User: The target is the ABM domain-containing protein from an Actinomycetota bacterium, and the binder is an 88-residue minibinder.
Target sequence: MSTIIISAMFSWKDGADSSSVGAAHKALADFAGGIPGVRVCRYGLNEEERTSTVYAVYDSPAALQDTFDALVTRGGDIVAEESALTELVPGQTYVQGSKQALDAIGKVIDGWGLRRFHTDTQGNSHLAL
Starting binder, the first parent: ETEEERREKARKVVAAVIALSRMYRNVSDEDFAELYRKAQSAHGVDIDDLTVDEVREALRRAEDYSPEVQRRLRRLLRRSPSYRELVR

Computed backbone of the complex, before any changes:
Amino acid sequence: MSTIIISAMFSWKDGADSSSVGAAHKALADFAGGIPGVRVCRYGLNEEERTSTVYAVYDSPAALQDTFDALVTRGGDIVAEESALTELVPGQTYVQGSKQALDAIGKVIDGWGLRRFHTDTQGNSHLAL
Amino acid sequence: ETEEERREKARKVVAAVIALSRMYRNVSDEDFAELYRKAQSAHGVDIDDLTVDEVREALRRAEDYSPEVQRRLRRLLRRSPSYRELVR
Repeated sequence: MSTIIISAMFSWKDGADSSSVGAAHKALADFAGGIPGVRVCRYGLNEEERTSTVYAVYDSPAALQDTFDALVTRGGDIVAEESALTELVPGQTYVQGSKQALDAIGKVIDGWGLRRFHTDTQGNSHLAL
Repeated sequence: ETEEERREKARKVVAAVIALSRMYRNVSDEDFAELYRKAQSAHGVDIDDLTVDEVREALRRAEDYSPEVQRRLRRLLRRSPSYRELVR
């Protein structure tokens, strides 16, 4: 098992309010959380900064790939609504996992302008969630 | 086809392009088209089957989104018979 953690940061477009951004992130988190191999998908809002995060934990590279594929094939409207309200903040998205796991999904994650953090120990994280 | 059916097809195409653009941000136009083809079995809209009116509606809908979404849609459509007819 090669756990992958990703945390994405979003800024809100002009006119977006926290209620609408929250609903869009919630819809995405609920959709992703129903996919096998997704342990966690949560969001958080910062109204003062007009930023938000989506945090996800995947059991494996395959689970992450399955989730991204599902968002594109079955969740396109959910992603489109989130995209209408927010923009991904370059350089503020983080991914963590073993080097092998991150290499396996590199094409998917490289496009997010994200920072990669390797760990040598798989499965030593707490199951606090 | 009805007006509602045309609008729904256009909506699905644009939603798929938006989702792909968000999730797969730095892929080539060729890889993007391949990802679209893999996804289309689920969303049900084959680019090659769009009518001229459906292509026009998709392009109109995409105007509400970023230049990158618009660019991706046009590149995806470049080989569509209906798109080629529309832009002649």
The structures and binding effects discussed here are all computed estimates, and only experiments could confirm them. The first mutant combines Arg11 to Gln with Ala19 to Leu, both in the binder's helix 1. How does it do?

Reply: In the parent, Arg11 forms a salt bridge with target Asp77, while Ala19 rests on target Val72 and Val79. The mutant comes out behind in the prediction, so the parent stays. The model finds no reliable placement for either new side chain. Gln is uncharged and can't replace the salt bridge, and Leu may be too bulky where Ala fitted; the pair doesn't show which matters more.

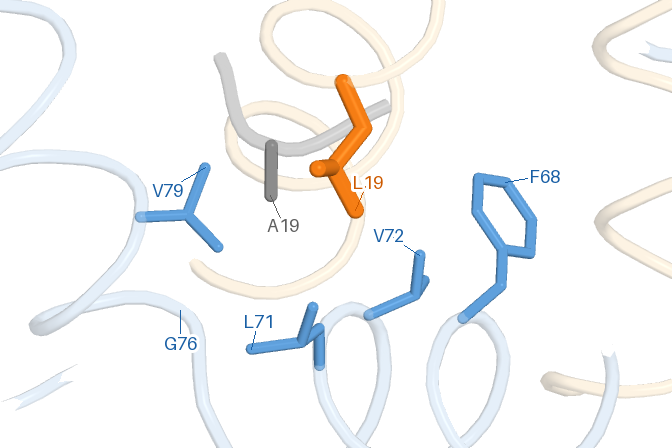
Ala19 to Leu near target residues Phe68, Leu71, Val72, Gly76 and Val79, with the old side chain gray, the new one orange and the target blue. Throughout, dashed lines are the polar contacts of just the one model drawn; the text counts only contacts that most of the models share.

User: Next, Met23 to Val in helix 1, together with Ala39 to His in helix 2?

Reply: Met23 packs against target Phe68, Leu71, Val72 and Trp112, and its backbone hydrogen-bonds to Trp112. Ala39 makes only slight contact with Val72 and Thr73. This mutant is inferior by the score, and the parent is kept. Again neither new residue is placed with confidence. Val is smaller than Met and probably fills the greasy patch less well, though His39 could share the blame.

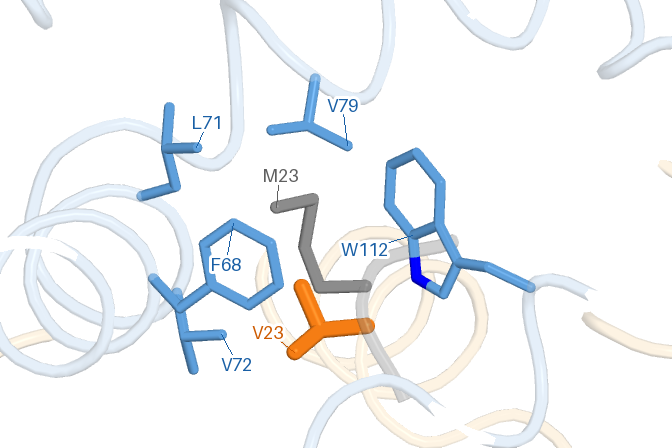
Met23 to Val, with target residues Phe68, Leu71, Val72, Val79 and Trp112.

User: What about Met23 to Phe alone?

Reply: The same Met23 contacts are at stake, this time with an aromatic ring as the replacement. The change is expected to enhance affinity, and the mutant becomes the new parent. Phe23 packs on target Phe68, Leu71, Val72 and Val79. It gives up Trp112, but the backbone of binder Arg22 now hydrogen-bonds there. Nearby, Ala15 reaches target Gly76 and Ile18 reaches Val79, while Arg22 loses its hold on Ser83 and the backbone of Thr86. A flat, hydrophobic ring plausibly suits this nonpolar patch.

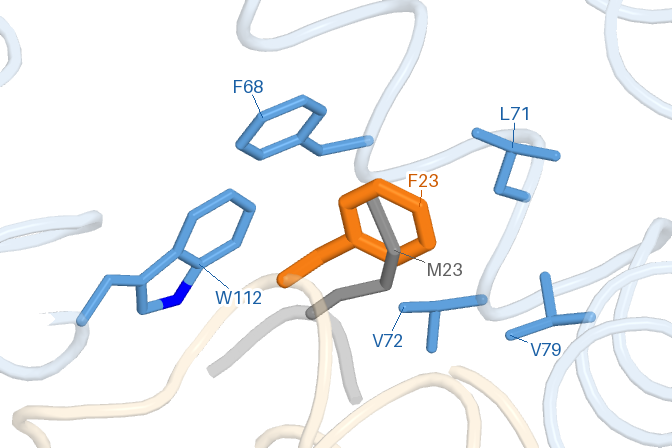
Met23 to Phe, with target residues Phe68, Leu71, Val72, Val79 and Trp112.

User: And Phe23 to Trp, a larger aromatic?

Reply: Phe23 has those four hydrophobic neighbors in the new parent. Trp is expected to hurt, so Phe23 remains. Trp23 keeps only target Phe68. Binder Asn26 gains a hydrogen bond to the backbone of Asp110, but Tyr24 loses its hydrogen bond to Asp69 and its packing on Val72. The likely reason is size: the bigger ring seems not to fit the space that Phe fills.

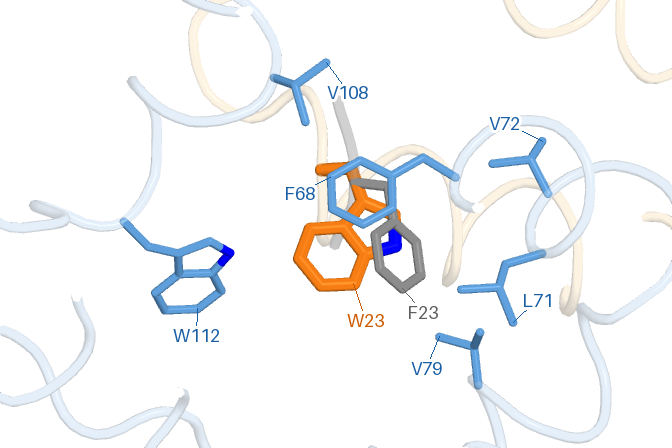
Phe23 to Trp, with target residues Phe68, Leu71, Val72, Val79, Val108 and Trp112.

User: Then Leu20 to Gln with Phe23 to Ser, both in helix 1?

Reply: Leu20 packs on target Val72, next to the cluster held by Phe23. The mutant falls far behind in the prediction, and the parent is unchanged. Neither polar side chain has a dependable position. Two hydrophobic residues are swapped for polar ones facing a nonpolar surface, which probably costs much of the packing; how the loss divides between them is unknown.

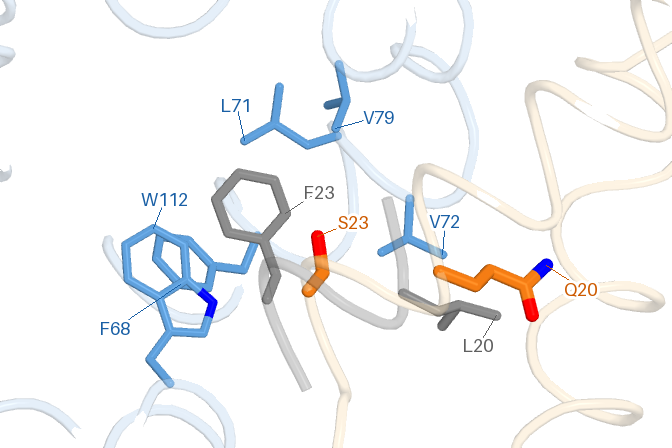
Leu20 to Gln and Phe23 to Ser, with target residues Phe68, Leu71, Val72, Val79 and Trp112.

User: How does Ala15 to Gly in helix 1 fare with Tyr24 to Arg in the loop that follows?

Reply: Ala15 packs on target Gly76. Tyr24 hydrogen-bonds to target Gln65 and Asp69 and packs on Val72. Together the changes are expected to help, and this mutant is the new parent. Arg24 forms a salt bridge with Asp69, a natural match of opposite charges, while Gly15 has only faint contact with Gly76 and Ala80. Elsewhere, binder Tyr65 gains a hydrogen bond to the backbone of Ala80, and Arg11 trades its salt bridge with Asp77 for simple packing. The gain can't be assigned to either change.

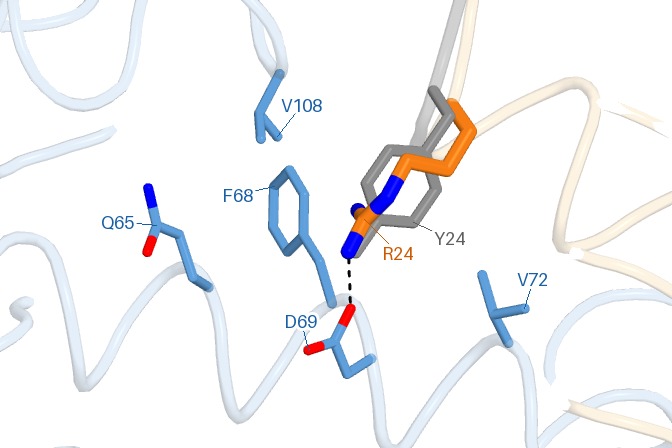
Tyr24 to Arg, with target residues Gln65, Phe68, Asp69, Val72 and Val108.

User: Leu20 to Phe, on its own?

Reply: Leu20 still sits on target Val72. Changing it is expected to reduce affinity severely, so the parent holds. Phe20 touches Val72 just as Leu did, and Arg11 even regains its salt bridge with Asp77. However, Ile18 loses Val79, and Arg25 loses its hydrogen bond to the backbone of Gly111. The wider ring may disturb its neighbors, though these contacts hardly account for so large a drop.

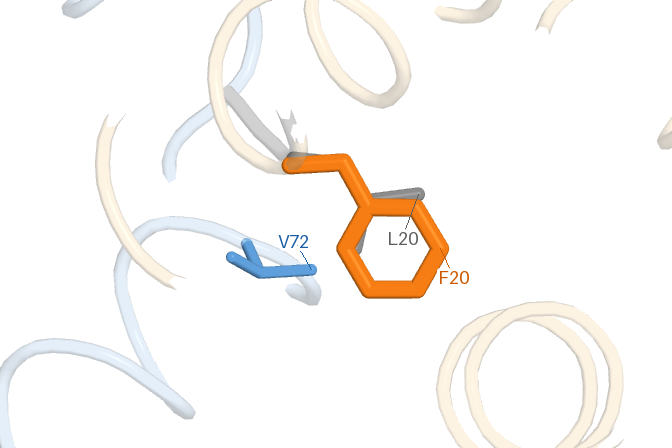
Leu20 to Phe beside target Val72.

User: Arg11 to Ser in helix 1, plus Ala42 to Met in helix 2?

Reply: Arg11 lies against target Asp77, and Ala42 against target Thr73. The mutant is far inferior by the score; the parent carries on. Met42 still meets Thr73, but Ser11 has no lasting contact, and Asn26 no longer packs on Gly111. Ser is short and uncharged, so losing Arg near an acidic residue may contribute. Met42 can't be cleared, either.

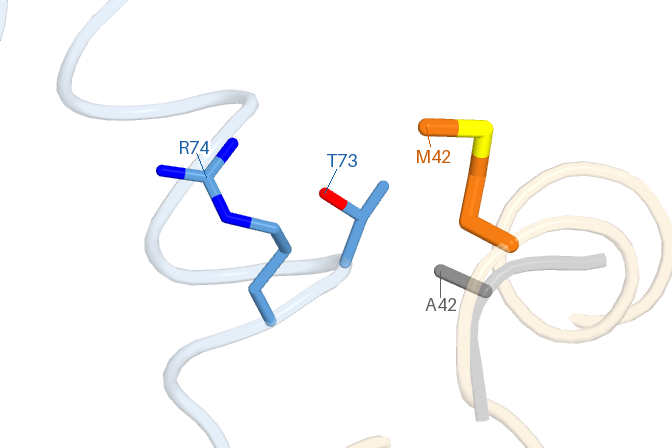
Ala42 to Met, with target residues Thr73 and Arg74.

User: What follows from Arg24 to Gln in the loop with Ala39 to Leu in helix 2?

Reply: Arg24 holds the salt bridge to target Asp69, and Ala39 packs on Thr73. The prediction puts this mutant well behind, leaving the parent in place. Gln24 drops Asp69 and only grazes residues such as Phe68 and Trp112, and Leu39 finds no stable partner. Arg25 and Asn26 also lose contacts at Gly111. Gln lacks the charge for a salt bridge, but the combination hides how much that matters.

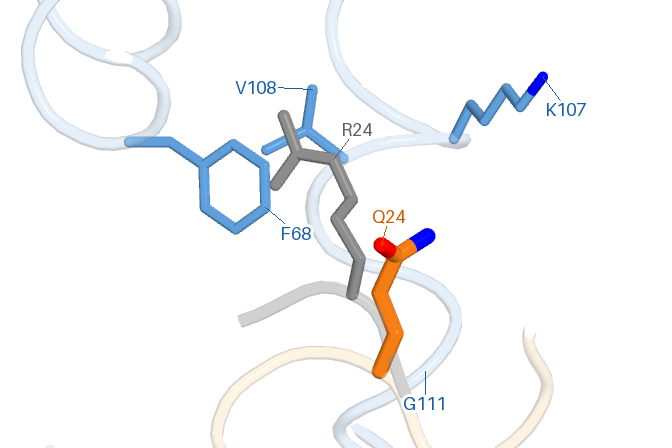
Arg24 to Gln, with target residues Phe68, Lys107, Val108 and Gly111.

User: Now Ala19 to Val in helix 1 and Arg25 to Tyr in the loop?

Reply: Ala19 packs on target Val72 and Val79. Arg25 packs on Gly111 and Trp112 and hydrogen-bonds to the backbone of Gly111. The pair is expected to hurt badly, and the parent survives. Val19 actually adds Leu71 to its contacts, while Tyr25 moves to Leu88. The whole binder shifts, and Phe23 loses Leu71. Extra bulk at 19 may push the helix away, but Tyr25 could equally be responsible.

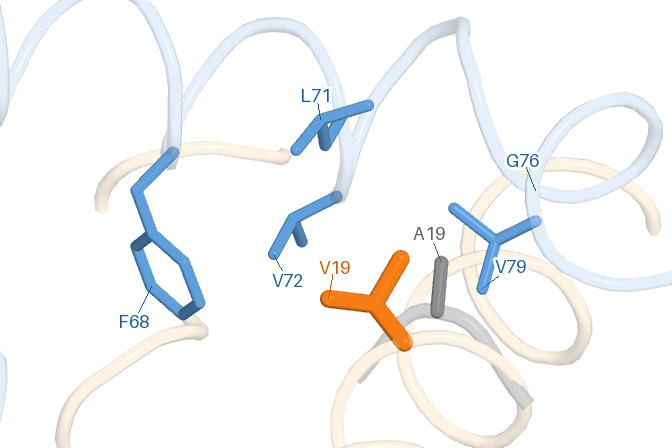
Ala19 to Val, with target residues Phe68, Leu71, Val72, Gly76 and Val79.

User: Ile18 to Ala in helix 1, a single change?

Reply: Ile18 packs on target Val79 and Ala80. Affinity is expected to drop sharply, so Ile18 stays. Ala18 has little more than a brush with Ser83, and Arg11 and Asn26 lose their packing on Asp77 and Gly111. Ala is simply too small to replace Ile's hydrophobic surface, which is the probable cause.

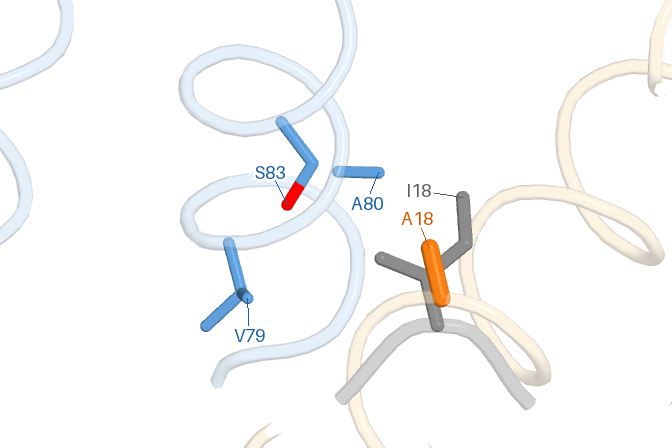
Ile18 to Ala, with target residues Val79, Ala80 and Ser83.

User: Arg25 to Tyr again, now with Ala39 to Tyr in helix 2?

Reply: Arg25 has its Gly111 and Trp112 contacts, and Ala39 packs on Thr73. This mutant also lands far behind in the prediction, with no change of parent. Tyr39 gains a hydrogen bond to target Asp69 and packs on Asp69, Val72 and Thr73, yet Tyr25 retains only packing on Gly111. More contact at 39 doesn't rescue the design, and the contacts don't fully explain why.

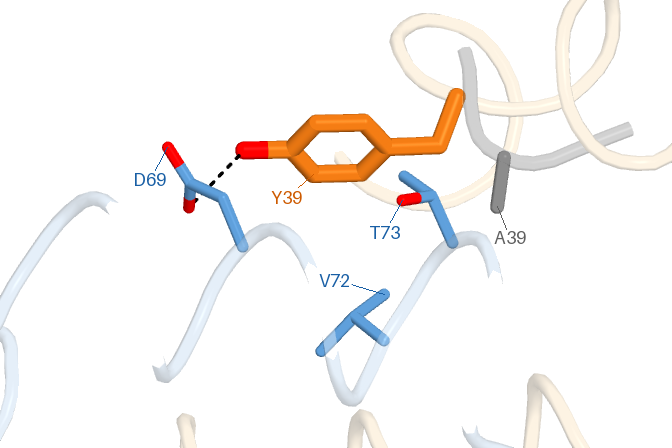
Ala39 to Tyr, with target residues Asp69, Val72 and Thr73.

User: Ala19 to Lys and Arg22 to Lys, both in helix 1?

Reply: Ala19 sits on target Val72 and Val79. Arg22 packs on Val79, forms a salt bridge with Glu82 and hydrogen-bonds to Ser83, while its backbone bonds to Trp112. The double change is expected to weaken binding greatly; the parent remains. Neither Lys has a trustworthy position. A charged side chain at 19 faces two valines, a likely mismatch. Lys22 keeps the positive charge but has fewer hydrogen-bonding groups than Arg.

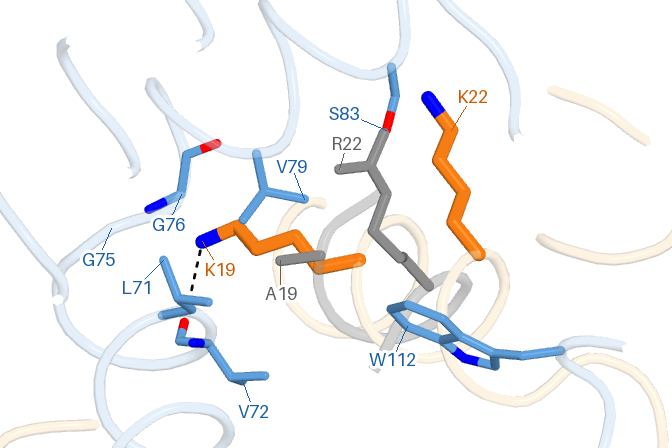
Ala19 to Lys and Arg22 to Lys, with target residues Leu71, Val72, Gly75, Gly76, Val79, Ser83 and Trp112.

User: Arg24 to Ala with Val27 to Ser, both in the loop?

Reply: Arg24 has its salt bridge with target Asp69; Val27 has no consistent target contact. The mutant is superior by the score and becomes the parent. Ala24 and Ser27 themselves scarcely meet the target, but the binder resettles: Ala16 packs on Val72, Leu20 reaches Phe68, and Arg22 regains Ser83. The salt bridge seems dispensable in this setting, perhaps because the new pose improves hydrophobic packing. Which change drives the shift isn't resolved.

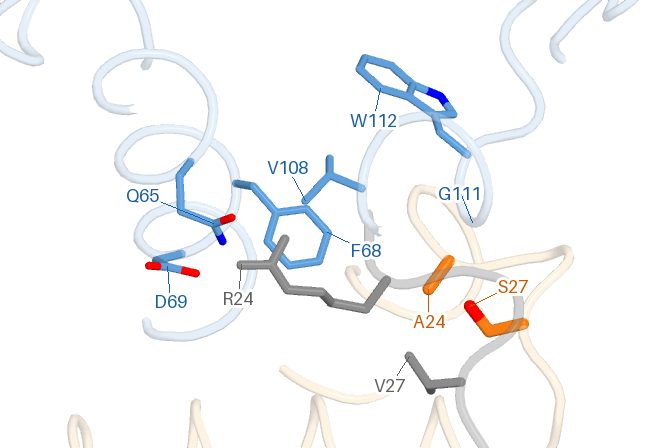
Arg24 to Ala and Val27 to Ser, with target residues Gln65, Phe68, Asp69, Val108, Gly111 and Trp112.

User: Ala16 to Gly in helix 1 and Ala39 to Gly in helix 2?

Reply: Both alanines pack on target Val72 in this parent. Removing their methyl groups is expected to be very harmful, and the parent stands. Gly16 and Gly39 keep only marginal contact, and Arg22 loses a hydrogen bond to Thr86. Gly offers no side chain to pack and makes helices more flexible, so either site could contribute.

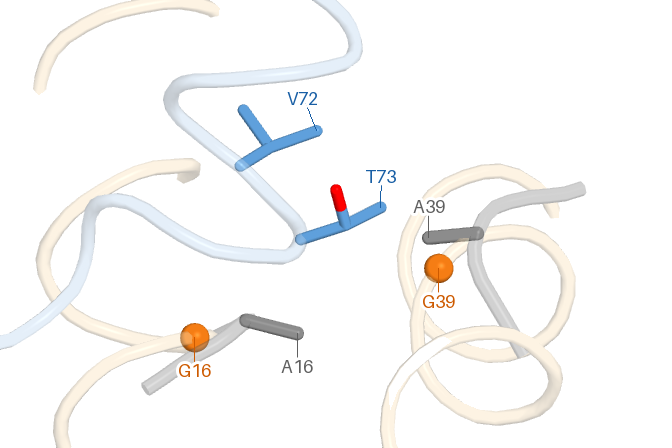
Ala16 to Gly and Ala39 to Gly, with target residues Val72 and Thr73.

User: Asn26 to Arg in the loop, with Leu35 to Lys in helix 2?

Reply: Asn26 pairs backbone to backbone with target Gly111, and Leu35 packs on Phe68. The result is far inferior by the score, so neither change is kept. Arg26 pairs with Asp110 instead, Lys35 loses Phe68, and Arg22 loses its hydrogen bonds to Thr86. Putting a charge where Leu met an aromatic ring is a plausible fault, but Arg26 isn't ruled out.

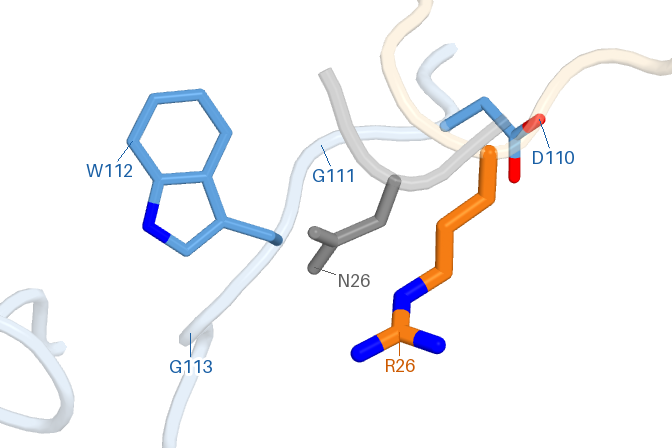
Asn26 to Arg, with target residues Asp110, Gly111, Trp112 and Gly113.

User: Ala16 to Tyr in helix 1 and Arg25 to His in the loop?

Reply: Ala16 packs on target Val72, and Arg25 now meets Gly111 through a backbone-to-backbone hydrogen bond. The mutant trails the parent by a wide margin in the prediction and is dropped. Tyr16 covers Val72 and Thr73, and His25 keeps the backbone bond. But Leu20 loses Phe68, and binder Arg61 loses a salt bridge with Asp77. Tyr's bulk may force these losses, though His25 changes at the same time.

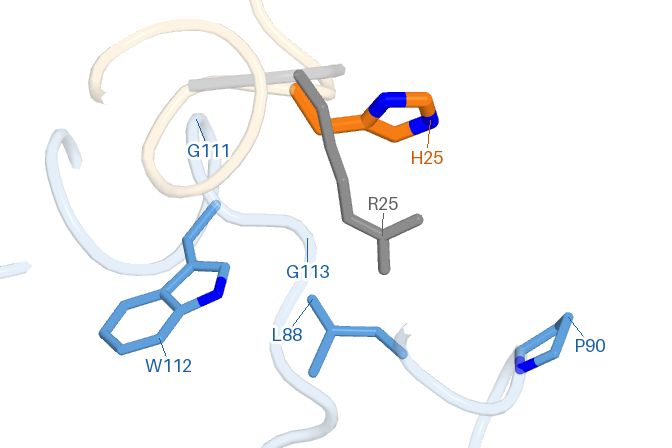
Arg25 to His, with target residues Leu88, Pro90, Gly111, Trp112 and Gly113.

User: And Ala19 to Asp in helix 1 with Arg25 to Glu in the loop?

Reply: Ala19 packs on target Val72, and Arg25 has the same backbone bond to Gly111. Affinity is expected to suffer heavily, and the parent is retained. No convincing position emerges for either acidic residue. Asp19 would put a negative charge against a hydrophobic surface, a probable problem; Glu25 also reverses a charge, so the blame stays shared.

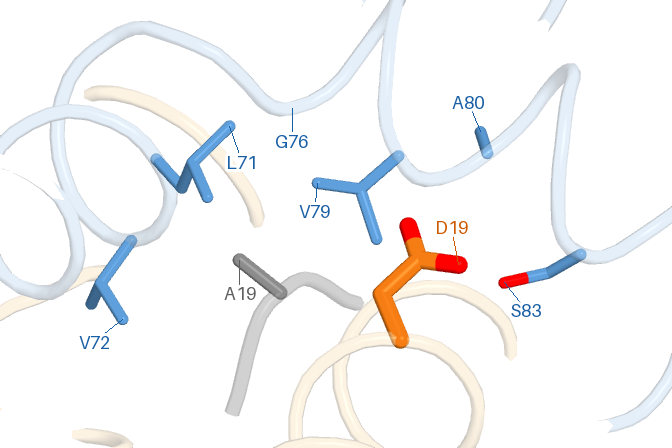
Ala19 to Asp, with target residues Leu71, Val72, Gly76, Val79, Ala80 and Ser83.

User: Which design is the overall best?

Reply: It is the parent with Gly15, Phe23, Ala24 and Ser27, predicted to be far superior to the starting binder.
Best design: ETEEERREKARKVVGAVIALSRFARNSSDEDFAELYRKAQSAHGVDIDDLTVDEVREALRRAEDYSPEVQRRLRRLLRRSPSYRELVR

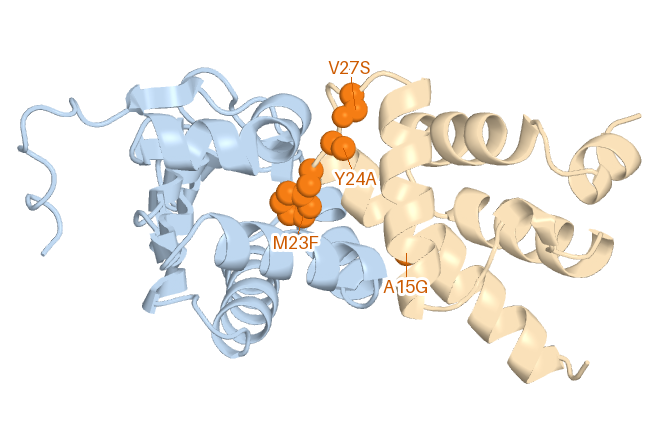
The whole final complex, with the target pale blue, the binder pale orange and the side chains that differ from the start shown as orange spheres.

User: So what does this target want from a binder?

Reply: The predictions favor a hydrophobic helix 1 against target Phe68, Leu71, Val72 and Val79. Position 23 wants Phe: Met and Trp are both predicted to be weaker. Ile18 and Leu20 are best kept, since Ala at 18 and Phe at 20 each hurt alone. Ala suits 16, 19 and 39; every replacement there falls behind, whether larger, charged or, at 16 and 39, Gly, but always alongside another change. Leu35 on Phe68 likewise looks worth keeping.

Arg22 should probably stay, for its salt bridge with target Glu82 and its hydrogen bonds to Ser83 and Thr86. In the loop, Arg25 and Asn26 meet Gly111 through their backbones; every substitution there fares badly, again only in pairs. Position 24 is more forgiving, as Arg and then Ala both appear in improved designs. Above all, avoid polar or charged side chains facing the hydrophobic patch, and don't assume that added bulk or extra contacts mean stronger predicted binding.